The surface this binder covers is mostly strands, with a short stretch of helix and a loop alongside, and it mixes hydrophobic side chains with arginines and a lysine. It belongs to a DUF559 domain-containing protein from Agreia sp. Leaf210. The binder is a nanobody that makes contact through its CDR loops, chiefly CDR3. All structures here are computed, and so is every verdict on whether a change helps, hurts or leaves binding alone; none is measured.

Target sequence: MSFFAAFQEQLGDLRNGARVLVKKRGQLRSMSLDILGTSHGQRFAIEYDGEYYHRGKTDHDLAKTAALLDAGYAVVRIREKPLPAVALSHPHLRQIDFGYPRTQKDSGIKAMLAPVVEEATEWLEKLN

Starting nanobody: EVQLVESGGGLVEAGGSLRLSCVASGLTSSIVIMAWFRQVPGQEREFVSHIVWLDGTTYYADSVKGRFTISRDNAKNAMYLQMNELKPDDTAVYYCAADRVHTLDDTGPQWYFFWGQGTQVTVSS

Computed backbone of the complex, before any changes:
Amino acid sequence: MSFFAAFQEQLGDLRNGARVLVKKRGQLRSMSLDILGTSHGQRFAIEYDGEYYHRGKTDHDLAKTAALLDAGYAVVRIREKPLPAVALSHPHLRQIDFGYPRTQKDSGIKAMLAPVVEEATEWLEKLN
Amino acid sequence: EVQLVESGGGLVEAGGSLRLSCVASGLTSSIVIMAWFRQVPGQEREFVSHIVWLDGTTYYADSVKGRFTISRDNAKNAMYLQMNELKPDDTAVYYCAADRVHTLDDTGPQWYFFWGQGTQVTVSS
């Protein structure tokens, strides 16, 4: 079970790994979004930030988040512990901490993701 | 804020031509993509064509390819749709749309935040 599969079950009509073009400093810049969707006219992106891949890259994560917020997207970042939150406060940004337990079984993965998926989904539905 | 205003709609005979214009105003420097959609009552908005604002890359729905040409004038913040060989099936309200993000490989109207009020095109047989 992946975050995309769990979110798709709740929200439907999502795009996994969509590429988008934004304008940055007068140039087109492409970026990949883990999860892209809309909910009642609100466009949103959900990014899962694994600790290993995002270690030491909080400034890059902040810049990507700011670009999406400037473009009118709501943004959810799911940050694997101990990654720090991106240093940005915005009414359309929600940051959620997530940690895998030290011991887990395959049957427990859905239950482990559910609280984060529910928090993100509830927050997105209240934006409007 | 971006505002879009369409013009150029009207009544035209089948086989004829029409040119639509869309002028953008407000915070237009943030626009990355502009598009034409059309809608027939009782149906969802249909993608017609888009143009990537900075590099001029264009894309067309299969139903209009070869007959319609999208273009831009960056100095006037204007987009145009030249519609040739018009058919009664082209009858619709045509909408200008724009966004600060271009979602690659997805032409859906859900990805556009800014919309004009629409202009009616009626093609008589």

Numbering is sequential along each chain and follows no antibody scheme. Every change is in the binder, and each variant is built on and compared with the running best, initially the starting nanobody.

Is predicted binding preserved, improved, or reduced following L54E+F113K? Improved. In CDR2, L54 rests against target Q27 and L28. Glutamate keeps the L28 contact and forms a salt bridge with target K23. In CDR3, F113 lies against target R43, which the lysine scarcely reaches. The new charge pair is a plausible source of the gain, though the changes are not tested separately. Both are carried forward.

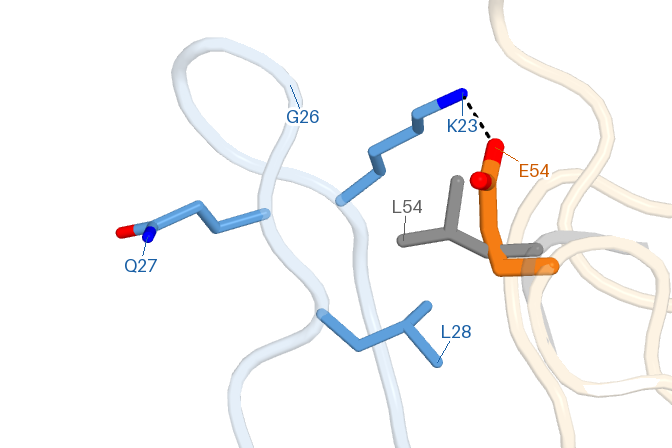
L54E beside target K23, Q27 and L28, with the old side chain gray, the new one orange and the target's residues blue. Here and below, any dashes link polar atoms that lie close in one sampled model; some don't hold up in repeat predictions, and the text doesn't count them.

Quick sanity check on V32I+V101T: gain, loss, or wash? A predicted loss. In CDR1, isoleucine at 32 keeps target K23 and L28 but loses V22. In CDR3, V101 sits against target V20, V22 and Y73. Threonine gives up both valines, touches target R43, and hydrogen-bonds to Y73 and the L21 backbone. Those polar contacts may be poor compensation for the lost hydrophobic packing.

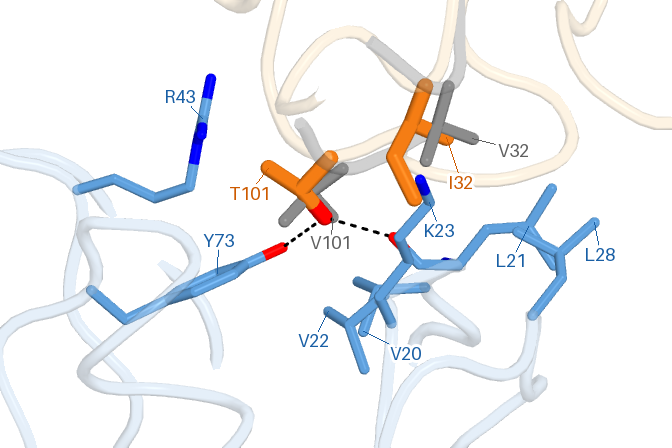
V32I and V101T among target V20, L21, V22, K23 and Y73.

Is the V32L+T103D variant a weaker or stronger partner for the target? Much weaker, the prediction says, and no reliable bound structure emerges. In the running best, V32 touches target V22, K23 and L28, while T103 in CDR3 touches target V20. A charge beside that valine could be costly, as could the longer leucine at 32.

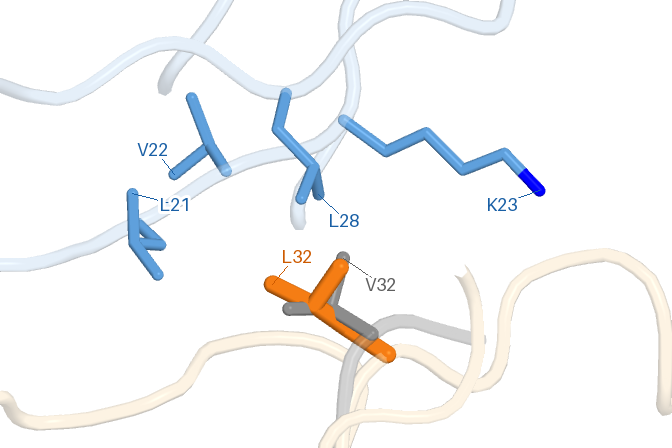
V32L near target L21, V22, K23 and L28.

Does I31Y+D106F preserve, improve, or reduce computed binding? It reduces it sharply, leaving the nanobody's placement uncertain. I31 in CDR1 only grazes target K23, but D106 in CDR3 forms a salt bridge with target R15. Phenylalanine cannot supply that charge, which may explain part of the drop.

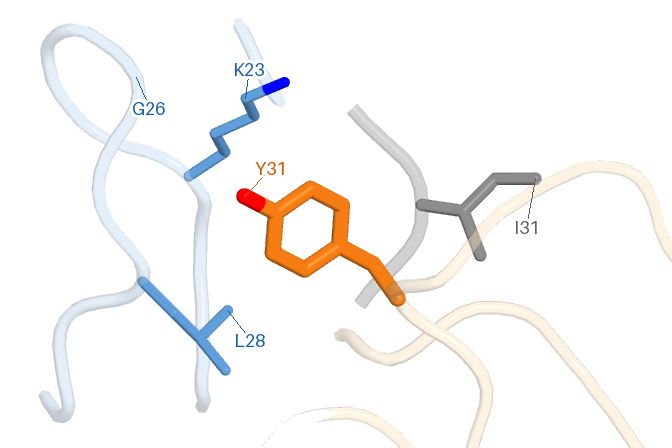
I31Y near target K23, G26 and L28.

A quick check on L104Y+Q110T: gain, loss, or wash? A wash, as modelled. L104 in CDR3 touches target R19 and L21 and makes a backbone hydrogen bond with R19. Tyrosine loses that bond but extends the packing to target V20, which binder T103 lets go. Threonine at 110 keeps the glutamine's contact with target T38 and adds G41. Neither change is kept.

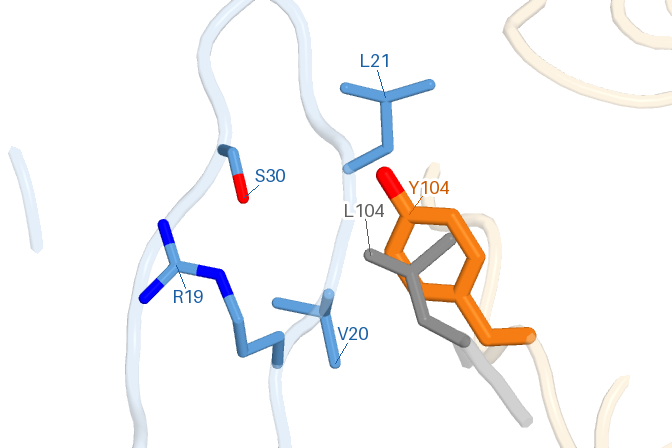
L104Y with target R19, V20, L21 and S30.

Is the variant with L104Y alone a weaker or stronger partner? Stronger, it appears from the prediction. Tyrosine again trades the backbone bond for wider packing across target R19, V20 and L21, and here it also hydrogen-bonds to target S30. A ring with a polar tip seems to suit this mixed patch, and Q110T probably cancelled the benefit in the previous variant. L104Y joins the running best.

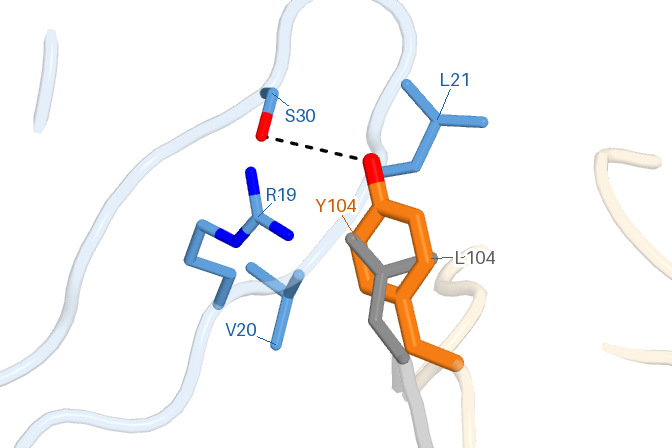
L104Y against target R19, V20, L21 and S30.

Is modelled binding preserved, improved, or reduced following V101L+Y104Q? Greatly reduced, with no dependable docking arrangement. Leucine may crowd the place V101 occupies against target V20, V22 and Y73, while glutamine removes the ring lying over target R19, V20 and L21. Either could be responsible.

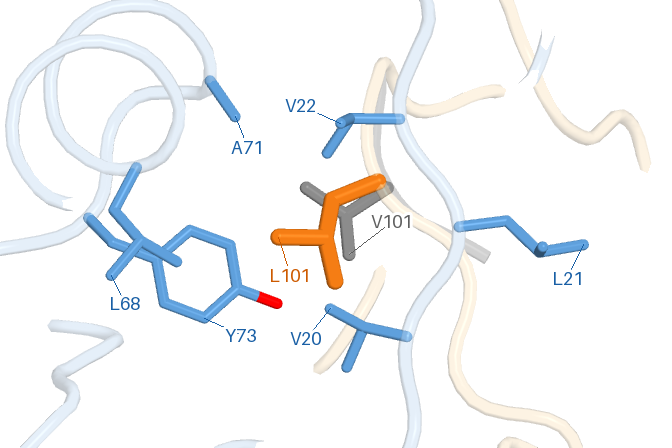
V101L among target V20, V22, L68, A71 and Y73.

Gain, loss, or wash for V32I+Y104V? A computed loss. Isoleucine at 32 adds target V22 to its contacts with L21, K23 and L28. Valine at 104 restores the backbone bond with target R19 but loses the tyrosine's contacts with V20 and S30. The shorter reach at 104 is a reasonable suspect, although V32I may contribute.

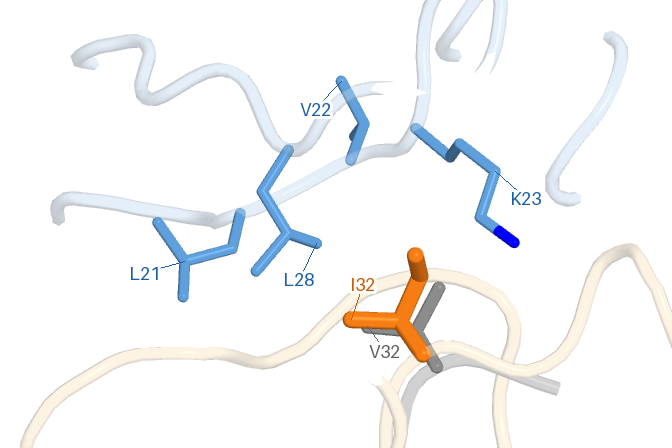
V32I beside target L21, V22, K23 and L28.

Does H102L make a weaker or stronger partner for the target? A far weaker one in the prediction, which settles on no trustworthy complex. H102 in CDR3 leans on target L21 and pairs with it backbone to backbone. Leucine could in principle do both, so the contacts do not explain this result.

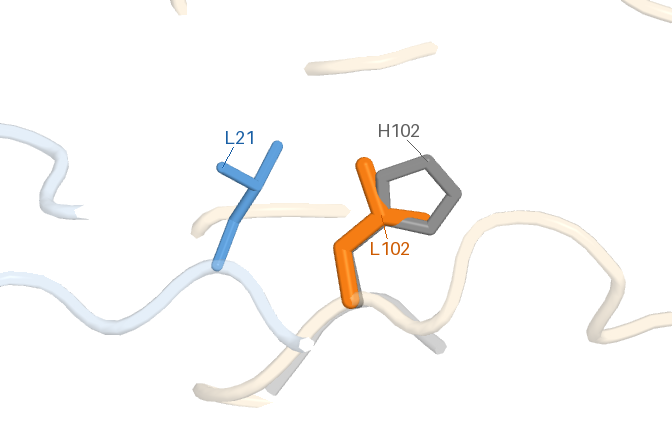
H102L next to target L21.

Following D99H+W111G, is expected binding preserved, improved, or reduced? Heavily reduced, and the binding mode becomes unclear. Both residues are in CDR3. D99 forms a salt bridge with target R43, while W111 spreads over target L36, G37, T38 and R43. The variant removes a negative charge and a broad aromatic surface together, probably undermining the hold around R43.

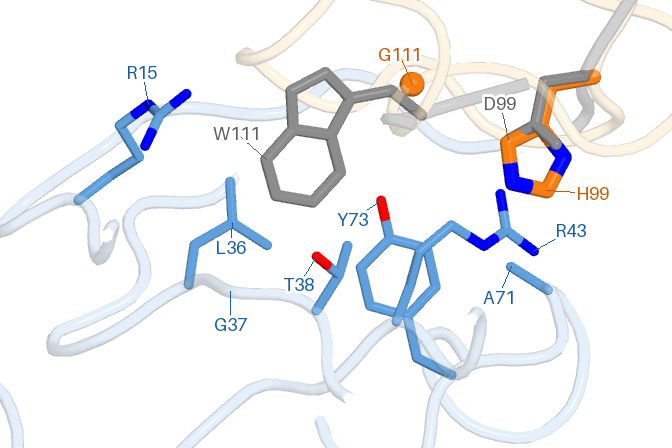
D99H and W111G, with the variant laid onto the earlier design's pose, near target L36, G37, T38 and R43.

Quick check on H102Y+T103V: gain, loss, or wash? A predicted gain. Tyrosine at 102 keeps the histidine's packing and backbone bond with target L21. T103 only brushes its neighbours, whereas valine settles against target V20 and L36. Swapping a hydroxyl for a methyl plausibly suits these hydrophobic residues, though the credit cannot be divided between the changes.

Nearby, binder Y104 regains its backbone bond with target R19 and loses its bond to S30, while binder V32 and E54 no longer pack against target K23. Both changes are carried forward.

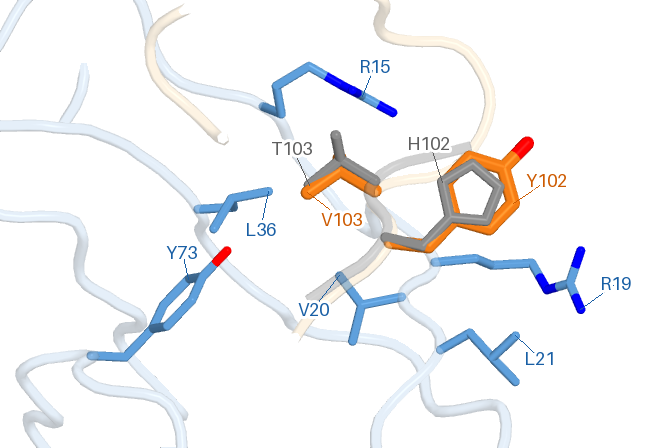
H102Y and T103V with target R19, V20, L21 and L36.

Is the D99Q+R100V variant a weaker or stronger partner? Much weaker, by the computation. Neutral glutamine at 99 loses the salt bridge to target R43 and finds no lasting contact. Valine at 100 still touches target A71 but lacks the arginine's hydrogen bond to the backbone of target D70. Binder W111 also loses its backbone bond to R43. These polar links seem to matter, at least collectively.

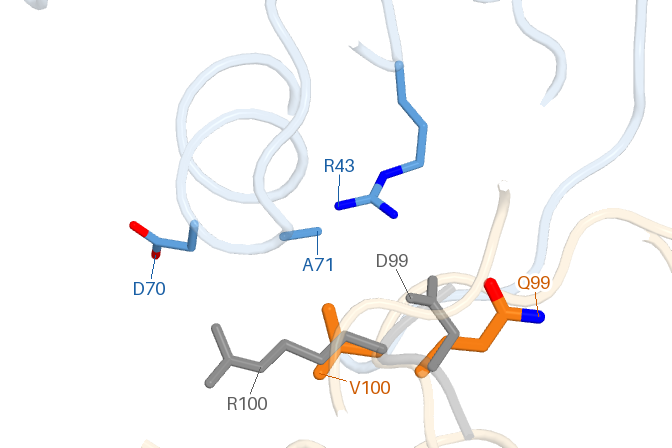
D99Q and R100V near target R43, D70 and A71.

Does E54P+D99Y preserve, improve, or reduce predicted binding? It reduces it. Proline at 54 touches target L28, as the glutamate does. Tyrosine at 99 lies against target R43 and hydrogen-bonds to the A71 backbone, but the salt bridge is gone. The new contacts may not repay the lost charge pair, and proline may also constrain CDR2.

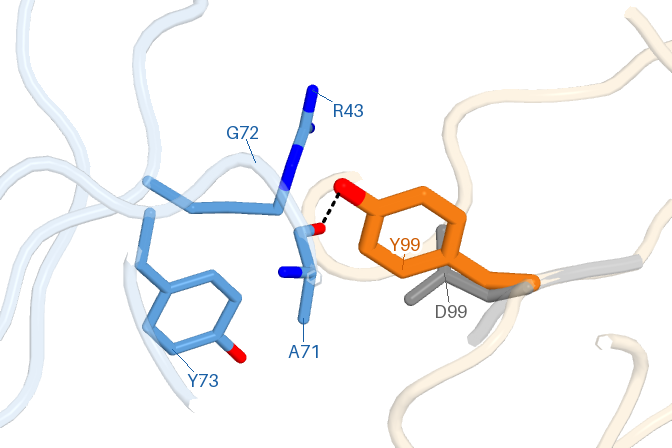
D99Y beside target R43, A71 and Y73.

And D99P+Y104G: gain, loss, or wash? A large predicted loss, with no convincing bound position. Proline removes the charge facing target R43, and glycine removes the ring covering target R19, V20 and L21. Both also alter backbone flexibility, so the shape of CDR3 may suffer too.

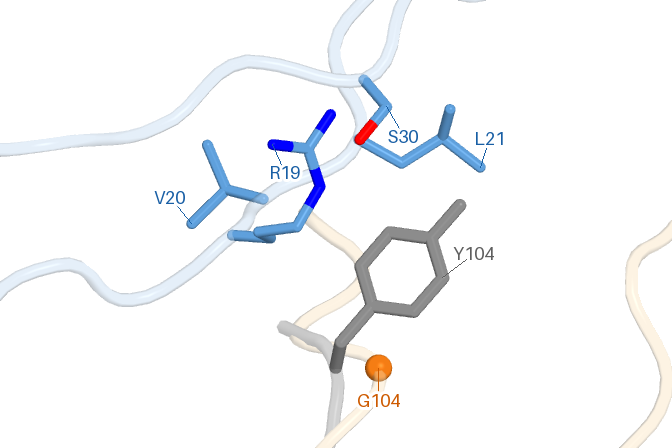
Y104G with target R19, V20, L21 and S30.

Is Y102A+Y104W a weaker or stronger partner for the target? Weaker, the model suggests. Alanine at 102 retains both the backbone bond and a contact with target L21. Tryptophan at 104 keeps the tyrosine's backbone bonds to target R15 and R19 and still touches R19, but leaves V20 and L21. A larger ring does not guarantee wider coverage, and the small alanine may add to the cost.

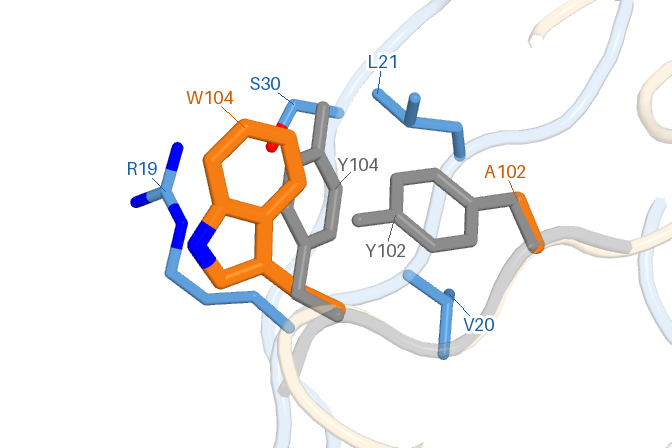
Y102A and Y104W near target R19, V20 and L21.

Is computed binding preserved, improved, or reduced following V101W+Y104L? Greatly reduced. Tryptophan at 101 keeps the valine's contacts and reaches further, to target M31, L68 and A71. Leucine at 104 covers the same residues as tyrosine but loses the backbone bond to target R15. The contacts alone do not account for so large a drop; the bulky tryptophan may strain the fit.

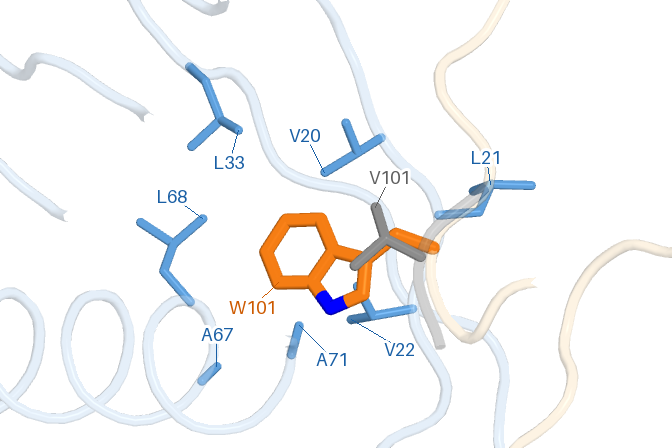
V101W among target V20, V22, L68 and A71.

Sanity check on Y102H+D106N: gain, loss, or wash? A modelled loss. Histidine at 102 makes the same contacts with target L21 as tyrosine. Asparagine resembles aspartate in shape but is uncharged, and the salt bridge with target R15 dwindles to a glancing contact. That is the clearest difference, though the return to histidine could also matter.

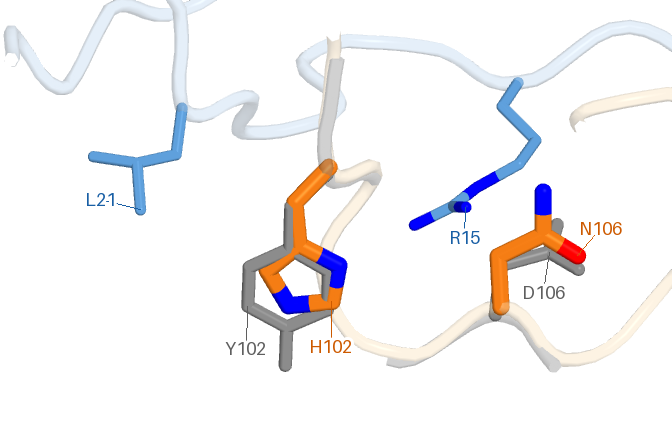
Y102H and D106N with target R15 and L21.

Does Y102S+Y104S give a weaker or stronger partner? Weaker, according to the prediction. The serines keep the backbone pairing with target L21 and R19, and S104 adds a hydrogen bond to the R19 backbone. However, position 104 loses its packing against target V20 and L21 and its backbone bond to R15. Backbone pairing appears to survive small side chains without making up for the missing rings.

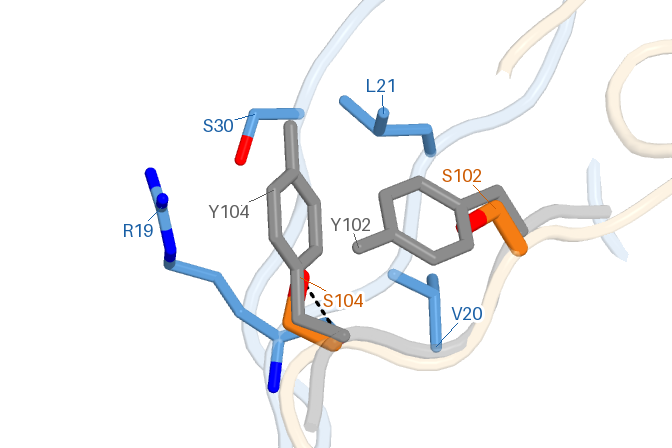
Y102S and Y104S near target R19, V20 and L21.

The best design overall carries L54E+H102Y+T103V+L104Y+F113K. It is predicted to bind far better than the starting nanobody, and its interface is modelled with confidence.

Final nanobody: EVQLVESGGGLVEAGGSLRLSCVASGLTSSIVIMAWFRQVPGQEREFVSHIVWEDGTTYYADSVKGRFTISRDNAKNAMYLQMNELKPDDTAVYYCAADRVYVYDDTGPQWYKFWGQGTQVTVSS

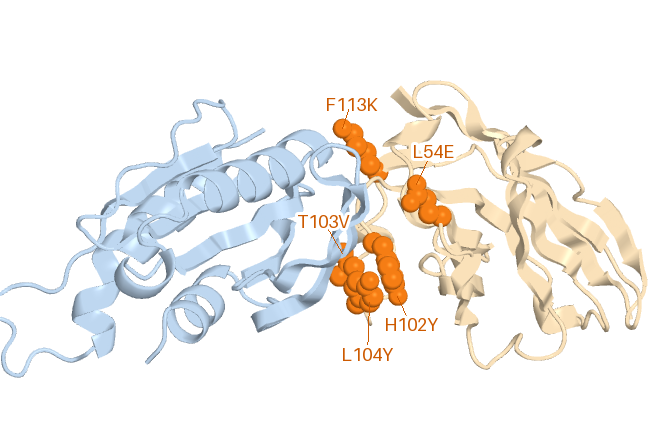
The whole final complex, with the target pale blue, the binder pale orange and the side chains that differ from the start as orange spheres.

The predictions favor a CDR3 that pairs its backbone with target R19 and L21 and covers the hydrophobic residues alongside. In the binder, that means compact valines at 101, against target V20, V22 and Y73, and at 103, against target V20 and L36. It also means tyrosines at 102 and 104, with the tyrosine at 104 the only gain shown by a single change.

Around this core, the predictions favor binder aspartates at 99 and 106, facing target R43 and R15. They also favor keeping binder R100 at the backbone of target D70, and binder Q110 and W111 against target T38, with the tryptophan extending over L36 and G37. Binder V32 and E54 rest on target L28 in the final model, where the earlier salt bridge to target K23 is no longer seen.

The binder changes to avoid are leucine at 102, loss of either aspartate, a bulkier or polar side chain at 101, a larger one at 32, a charge at 103, and removal of the rings at 104 or 111. Except for H102L, these warnings come from paired changes, so each is an inference. On this surface, fit and matching charge appear to count for more than simply touching more of the target.